The target is a chalcone isomerase domain-containing protein from Pseudomonas, with the sequence: MDRPSLPLLRQYLTHVVERRTLGLLFSALLLCSPGAFASWQALLPGGRLIGSAEFRLYGFRVYNASLWGASAQVDYQQPFALELTYHRSITRAQLVDVSVDEIRRLRGGSVDEAQLKLWQAQMARAFVDVEPGQRIIGVFLPGAGARFYVDDRLHYEVADPAFSRAFFDIWFDPRTRNPELRQRLLGGQ

The starting design is a 63-residue helical minibinder: SRKELKKKLTKIMKKLHKAKDADDAGDEDAGFDVAELLEEILEYLEENDFTEDEVFSVAYINL

A model of the two together, with the target as the first chain:
Amino acid sequence: MDRPSLPLLRQYLTHVVERRTLGLLFSALLLCSPGAFASWQALLPGGRLIGSAEFRLYGFRVYNASLWGASAQVDYQQPFALELTYHRSITRAQLVDVSVDEIRRLRGGSVDEAQLKLWQAQMARAFVDVEPGQRIIGVFLPGAGARFYVDDRLHYEVADPAFSRAFFDIWFDPRTRNPELRQRLLGGQ
Amino acid sequence: SRKELKKKLTKIMKKLHKAKDADDAGDEDAGFDVAELLEEILEYLEENDFTEDEVFSVAYINL
């Protein structure tokens, strides 16, 4: 009489439905929307967990990051998702300001400030205040842009390929402020 | 003023950032510096009624 796995089984069944069998069969019949609406994983053909690491700042746990995709090589030719599970409250304004500062730093003397201002306005729409336990997923779509999910619901799409490249470079450019986080996200140890 | 108190907290946080970078680079003594600076921050928080969220906010925006 062992039934300790009902929550795990339900979780597994939800995952399978989102990925494969029921989604394929009923997505064609049901407008193809429920899985895509409920799950960003449908945007990642062959996607799997590549790597995971925790970002800490001065002993404060900030978020856990997970990279999802088909390849550990982030060359911006395939879709991938960066899933952030926050451990602290951070305002939208703070998230935008830090992201703008990091993009500017990575661009250095070649930063286009007019472009960055337009991207700042896009990030102000795409980001939300976060609280402990909140998941934010950014999906990179080659040639199309970035999609931002709050938990599993699509929140905003930035249809700008140049933005999506600049934004995800915050984590994946070799000059990232946190090279150990980058290494672990890419599957290193 | 709260602004002046936050400026002093920012200075301590920048020292902590530097010590943390040295610790990450393998300086064995920097770990003790990190611990001492964290204790100084905790004392400063208590002395001036800073919340943990205020401290994090100062640290986060000065990345």

The site centers on a largely hydrophobic patch of the target, formed by strand residues Leu57, Phe60 and Val62 and loop residues Tyr58 and Ile90. Beside it lie the target's Arg88 and a helix bearing Gln94, Leu95 and Val98. The binder covers this surface with its third helix, mainly through Phe56 and Tyr60, while Leu16 in its first helix rests on target Tyr58. All structures and outcomes here come from computation, and none from measurement. Each mutant is compared with the parent sequence, the best design up to that point.

The first mutant combines Phe56Ser and Ile61Phe in the third helix. Binder Phe56 lies against target Phe60, Val62, Arg88 and Ile90, whereas Ile61 only grazes target Gln94 and Val98. The mutant scores below the parent sequence and is set aside. It cannot be placed on the target with confidence. Losing a well-packed ring is a plausible cause, though the two mutations cannot be separated.

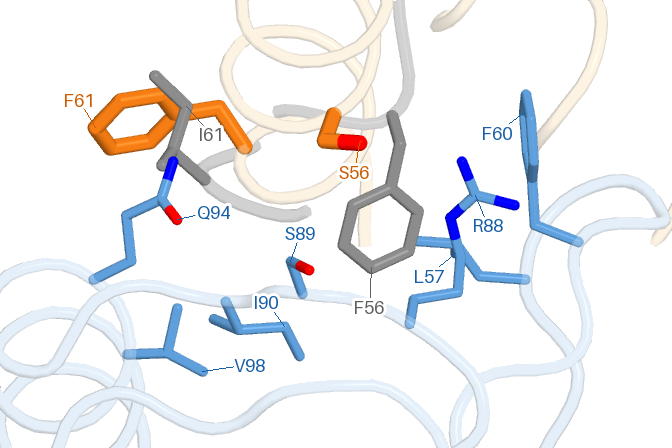
Phe56Ser and Ile61Phe laid onto the parent pose near target Phe60, Ile90 and Gln94, with old side chains gray, new ones orange and target residues blue. These views use one predicted model apiece and draw its polar contacts as dashes; the discussion ignores those that don't recur across predictions.

Leu16Phe and Phe56Leu exchange residue types between the binder's contact with target Tyr58 and its contact with the patch around target Phe60 and Val62. The exchange is predicted to be damaging. No reliable pose emerges. Leucine may cover the patch less fully than a flat ring does, but the added bulk at position 16 could also be responsible.

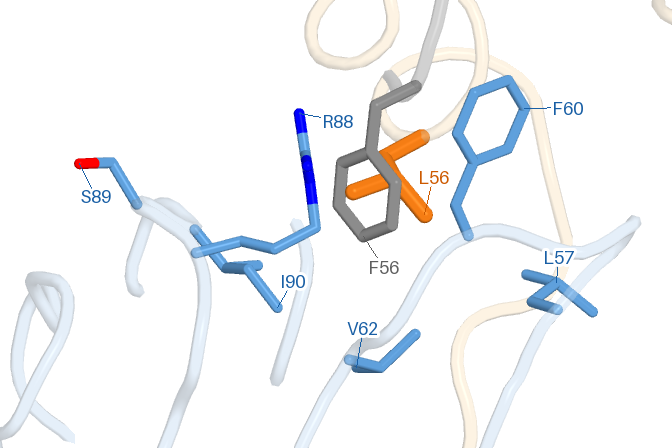
Phe56Leu among target Phe60, Val62, Arg88 and Ile90.

His17Val alters a first-helix residue in slight contact with target Tyr58, and the accompanying Asp53Glu lengthens a third-helix side chain that forms a salt bridge with target Arg88. The pair is predicted to be tolerated, without gain, and is not kept. In a shifted pose, binder Val17 and Leu63 meet target Tyr58, while Glu53 only skims target Arg88 and Ser89. Binder Leu16 leaves target Tyr58, and Ala59 leaves target Leu57. These gains and losses may roughly cancel.

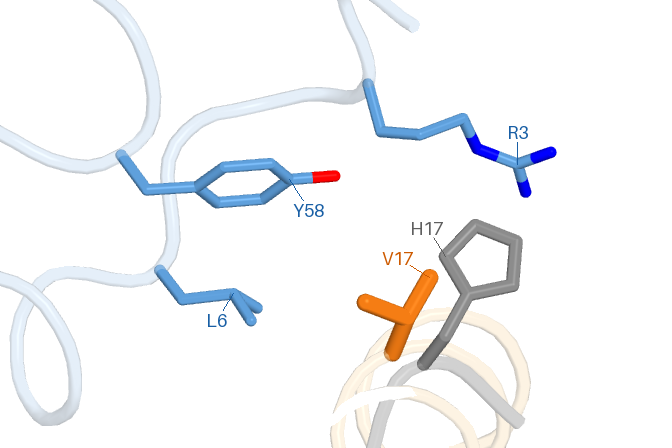
His17Val near target Arg3, Leu6 and Tyr58, with the old binder laid onto the new pose.

His17Asn puts a small amide at the same position on the fringe of target Tyr58. This mutant scores about level with the parent sequence, which stays in place. Its pose is uncertain, so contacts cannot explain the result.

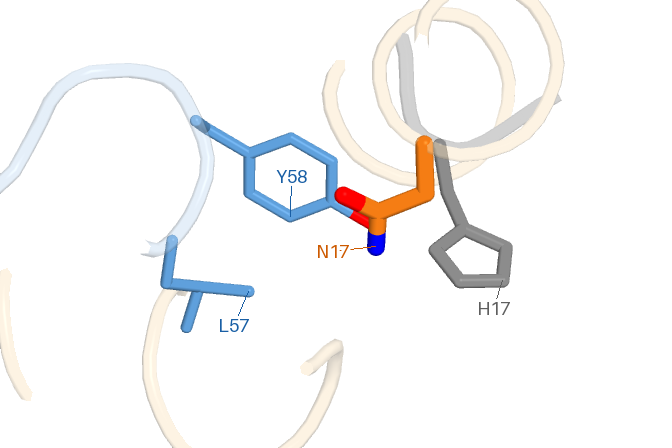
His17Asn laid onto the parent pose beside target Leu57 and Tyr58.

Ile61Ser replaces the third-helix isoleucine that brushes target Gln94 and Val98. The result is a large predicted gain, and the mutant becomes the parent sequence. Ser61 hydrogen-bonds to target Gln94. Farther away, target Tyr58 loses binder Ala59 but acquires a backbone hydrogen bond with binder His17 and packing from Lys20, and binder Val34 reaches target Val16. A small polar residue seems to suit the neighboring glutamine better than a branched hydrocarbon, and may let the other helices settle against the target.

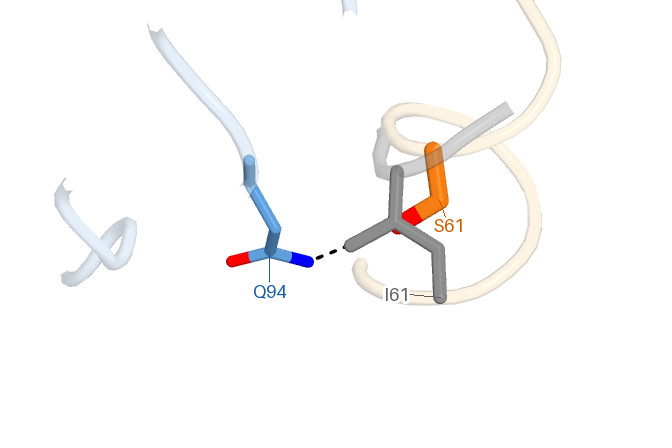
Ile61Ser beside target Gln94, with the old binder laid onto the new pose.

Next door, Tyr60Leu removes a ring that contacts target Ile90, Gln94, Leu95 and Val98. The mutant is predicted to bind far worse. Leu60 touches target Leu57, Gln94 and Val98 but misses Ile90 and Leu95, and the pose shifts, parting binder His17 and Lys20 from target Tyr58. Hydrophobicity alone is apparently insufficient here without the reach and breadth of tyrosine.

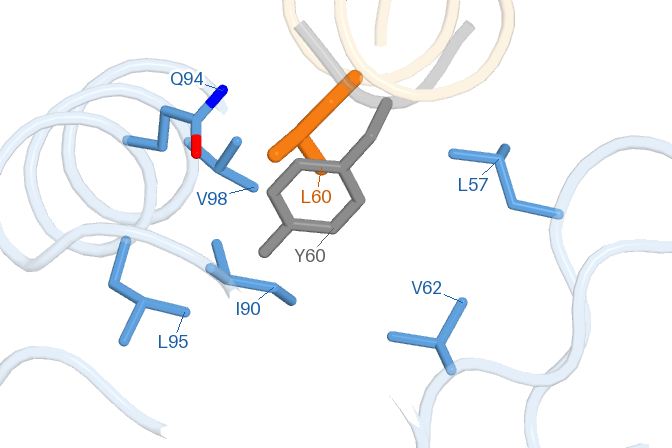
Tyr60Leu among target Leu57, Ile90, Gln94, Leu95 and Val98.

Glu46Arg reverses a second-helix charge paired with target Arg10, while Phe56Ile replaces the ring lying on target Phe60, Val62, Arg88 and Ile90. The combination is computed to be strongly unfavorable. It yields no dependable pose. Repulsion between arginines and poorer coverage by a shorter, branched side chain are both reasonable explanations.

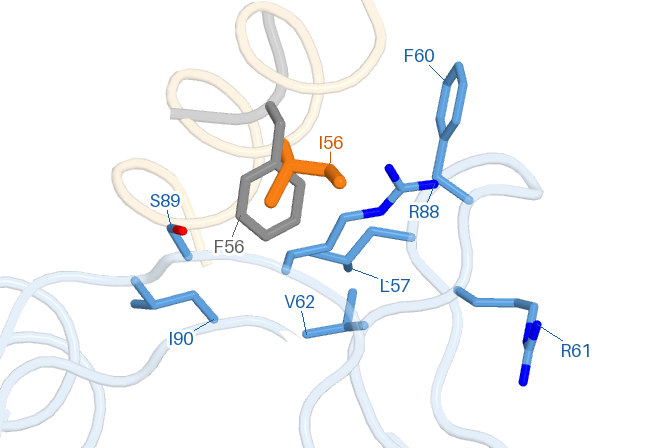
Phe56Ile with target Phe60, Val62, Arg88 and Ile90.

In the next mutant, Glu28Lys changes a second-helix residue at the edge of target Arg20, and Val55Ile enlarges a third-helix residue resting on target Phe60. It scores far below the parent sequence. Lys28 has no stable partner, and Ile55 still meets target Phe60, but the binder moves. Despite some new third-helix contacts, it loses the links to target Tyr58 and Val16 that arrived with Ser61. Either the extra bulk or a positive charge near the target's arginine could cause the displacement.

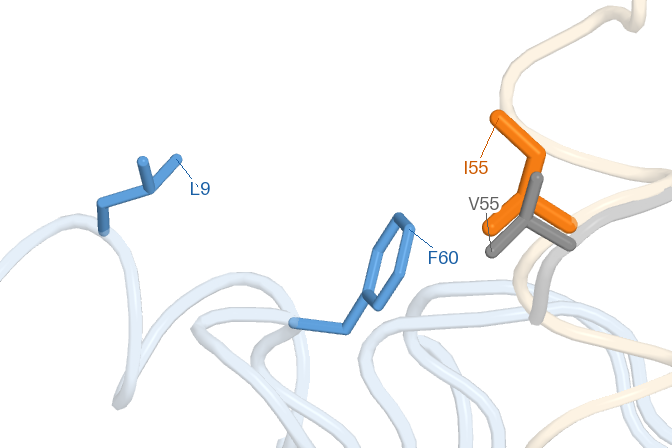
Val55Ile beside target Leu9 and Phe60.

Glu52Asp and Ser61Asn act at opposite ends of the third helix, where Glu52 lies along target Leu6 and Phe60 and Ser61 bonds to target Gln94. Together they bring a large predicted loss. Asp52 retains only target Phe60. Asn61 keeps the hydrogen bond, yet the pose shifts and the same links to target Tyr58 and Val16 disappear. Preserving that bond evidently does not guarantee the same seating of the binder.

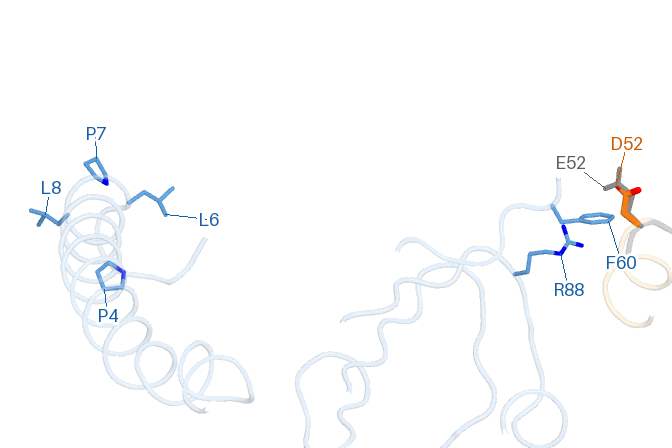
Glu52Asp, from the double mutant, near target Leu6, Phe60 and Arg88.

Glu52Tyr substitutes an aromatic ring for the glutamate beside target Leu6 and Phe60. This single mutation is predicted to be severely damaging. The model finds no convincing placement for the binder. The ring may be too bulky for the space, or the negative charge may matter, with target Arg88 nearby.

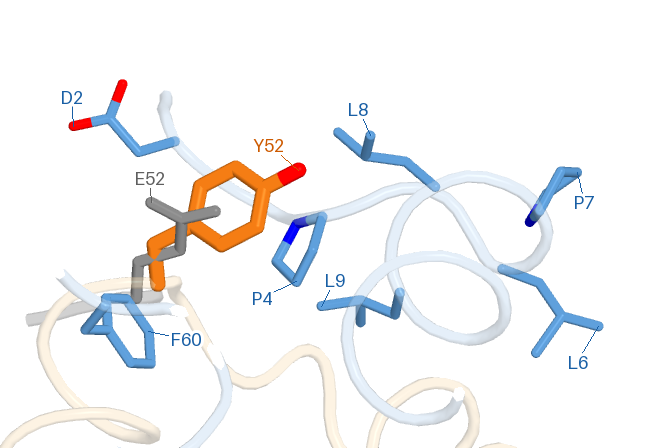
Glu52Tyr with target Pro4, Leu6, Leu9 and Phe60.

In the first helix, Lys20Glu reverses the charge of a side chain lying against target Tyr58. The mutant is predicted to bind much worse. Glu20 makes only glancing contact with target Leu6 and Tyr58, the backbone hydrogen bond involving binder His17 is lost, and binder Leu42 leaves target Leu6. Lysine's long aliphatic stem and positive tip probably suit an aromatic ring better than a shorter, acidic side chain does.

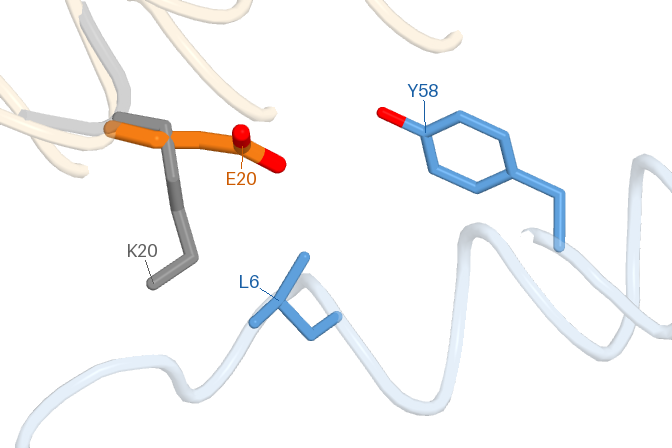
Lys20Glu near target Leu6 and Tyr58, with the old binder laid onto the new pose.

Glu52Asp now appears alone, shortening the side chain that touches target Leu6 and Phe60. It is computed to be neutral and is not carried forward. Asp52 keeps target Phe60 but gives up Leu6, and binder Glu39 loses target Leu13. Since either acid serves, the earlier double mutant's loss points to Ser61Asn, alone or in combination. Position 61 may therefore need small size as well as polarity.

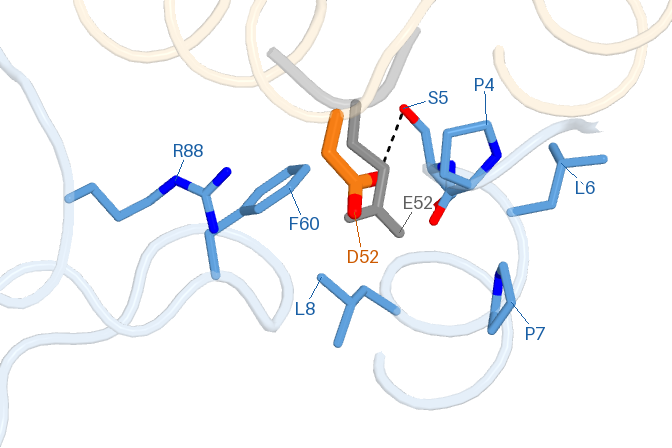
Glu52Asp alone, near target Ser5, Leu6, Phe60 and Arg88.

Asp23Tyr removes a first-helix salt bridge to target Arg20, and Leu45Ala trims a second-helix side chain that contacts target Leu6. The pair is predicted to be advantageous, and both join Ser61 in the parent sequence. Neither new residue holds a steady contact with the target, and the backbone hydrogen bond between binder His17 and target Tyr58 is lost, so that bond appears dispensable. The contacts do not account for this gain.

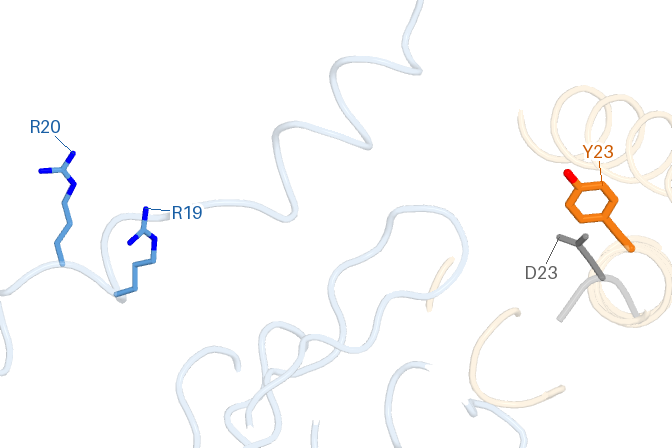
Asp23Tyr near target Arg19 and Arg20.

Met13Val changes a first-helix residue that scarcely reaches target Tyr58, while Ala59Leu enlarges a third-helix residue resting on target Leu57. This mutant scores above the parent sequence and replaces it. Val13 has no lasting target contact, but Leu59 fits against target Tyr58 and Phe60. Binder Tyr60 picks up target Leu57, as Val55 lets go of target Phe60. Fuller packing against two aromatic rings is a likely explanation, although neither mutation is tested alone.

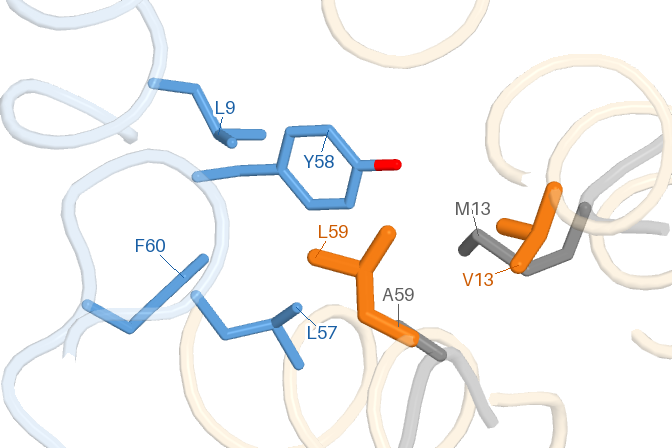
Ala59Leu and Met13Val with target Leu9, Leu57, Tyr58 and Phe60.

Tyr23Glu returns an acid to a position now lightly touching target Val16 and Arg19, and Asp49Gln neutralizes a binder loop residue paired with target Arg3. The two are predicted to be tolerated, with no advantage, so the parent sequence stands. Neither new side chain engages the target consistently. The lost salt bridge may be worth little, as is common for ion pairs exposed to water.

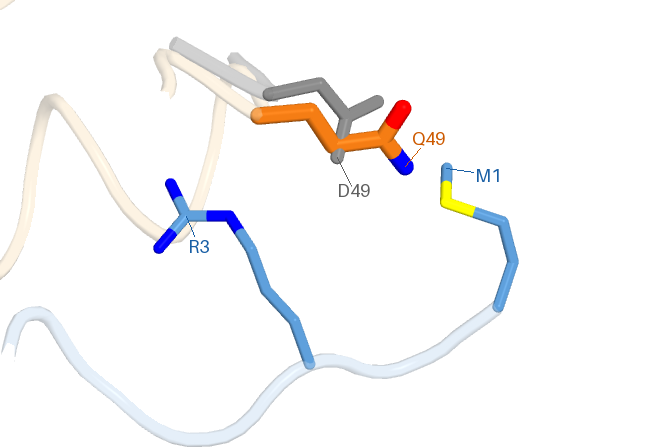
Asp49Gln near target Met1 and Arg3.

Asp53Lys reverses the charge paired with target Arg88, and Phe56Gln puts an amide in place of the ring on target Phe60, Val62, Arg88 and Ile90. A large predicted loss follows, and both are discarded. No trustworthy pose is found. Charge repulsion and a polar group on a hydrophobic patch could each contribute.

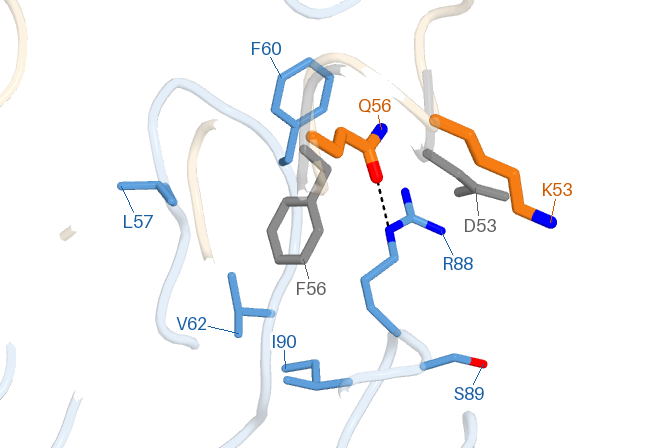
Phe56Gln and Asp53Lys with target Phe60, Val62, Arg88 and Ile90.

The best design of the series carries Met13Val, Asp23Tyr, Leu45Ala, Ala59Leu and Ile61Ser. It scores far above the start, and its interface is modelled with confidence. Its sequence is: SRKELKKKLTKIVKKLHKAKDAYDAGDEDAGFDVAELLEEILEYAEENDFTEDEVFSVLYSNL

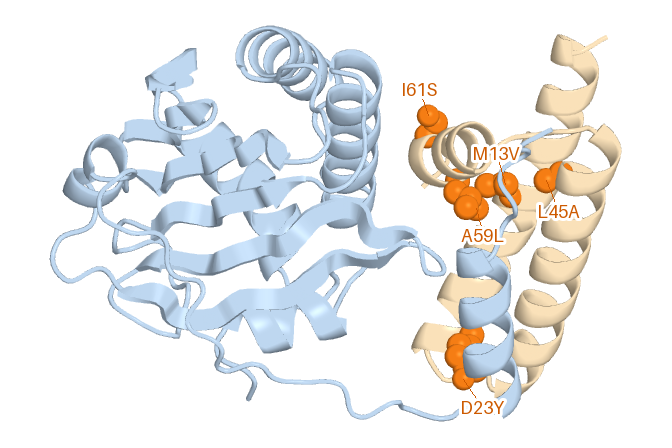
The whole final complex, with the target pale blue, the binder pale orange and the side chains that differ from the start as orange spheres.

Against this target, the predictions favor a third helix with two aromatic anchors: Phe56 on target Phe60, Val62, Arg88 and Ile90, and Tyr60 on target Leu57, Ile90, Gln94 and Val98. A single mutation supports the role of Tyr60. Every mutant lacking Phe56 scores lower, though each carries a second mutation. The same helix does best with a small hydrogen-bonding serine at 61, facing target Gln94, and accepts either acid at 52. Leucine at 59, against target Tyr58 and Phe60, is favored together with valine at 13.

The other helices broaden the interface. Binder Leu16, His17 and Lys20 gather around target Tyr58, while the binder's hydrophobic Val34, Leu38 and Leu42 cover the target's stretch from Leu6 to Val16. Binder Asp21, Glu46, Asp49 and Asp53 pair with target Arg177, Arg10, Arg3 and Arg88, respectively, although the bridge from position 49 appears expendable. The predictions disfavor glutamate at binder position 20, tyrosine at 52, leucine at 60 and side chains larger than serine at 61. On the weaker evidence of double mutants, they also argue against extra bulk at 55 and positive charge at 28, 46 or 53, near the target's arginines.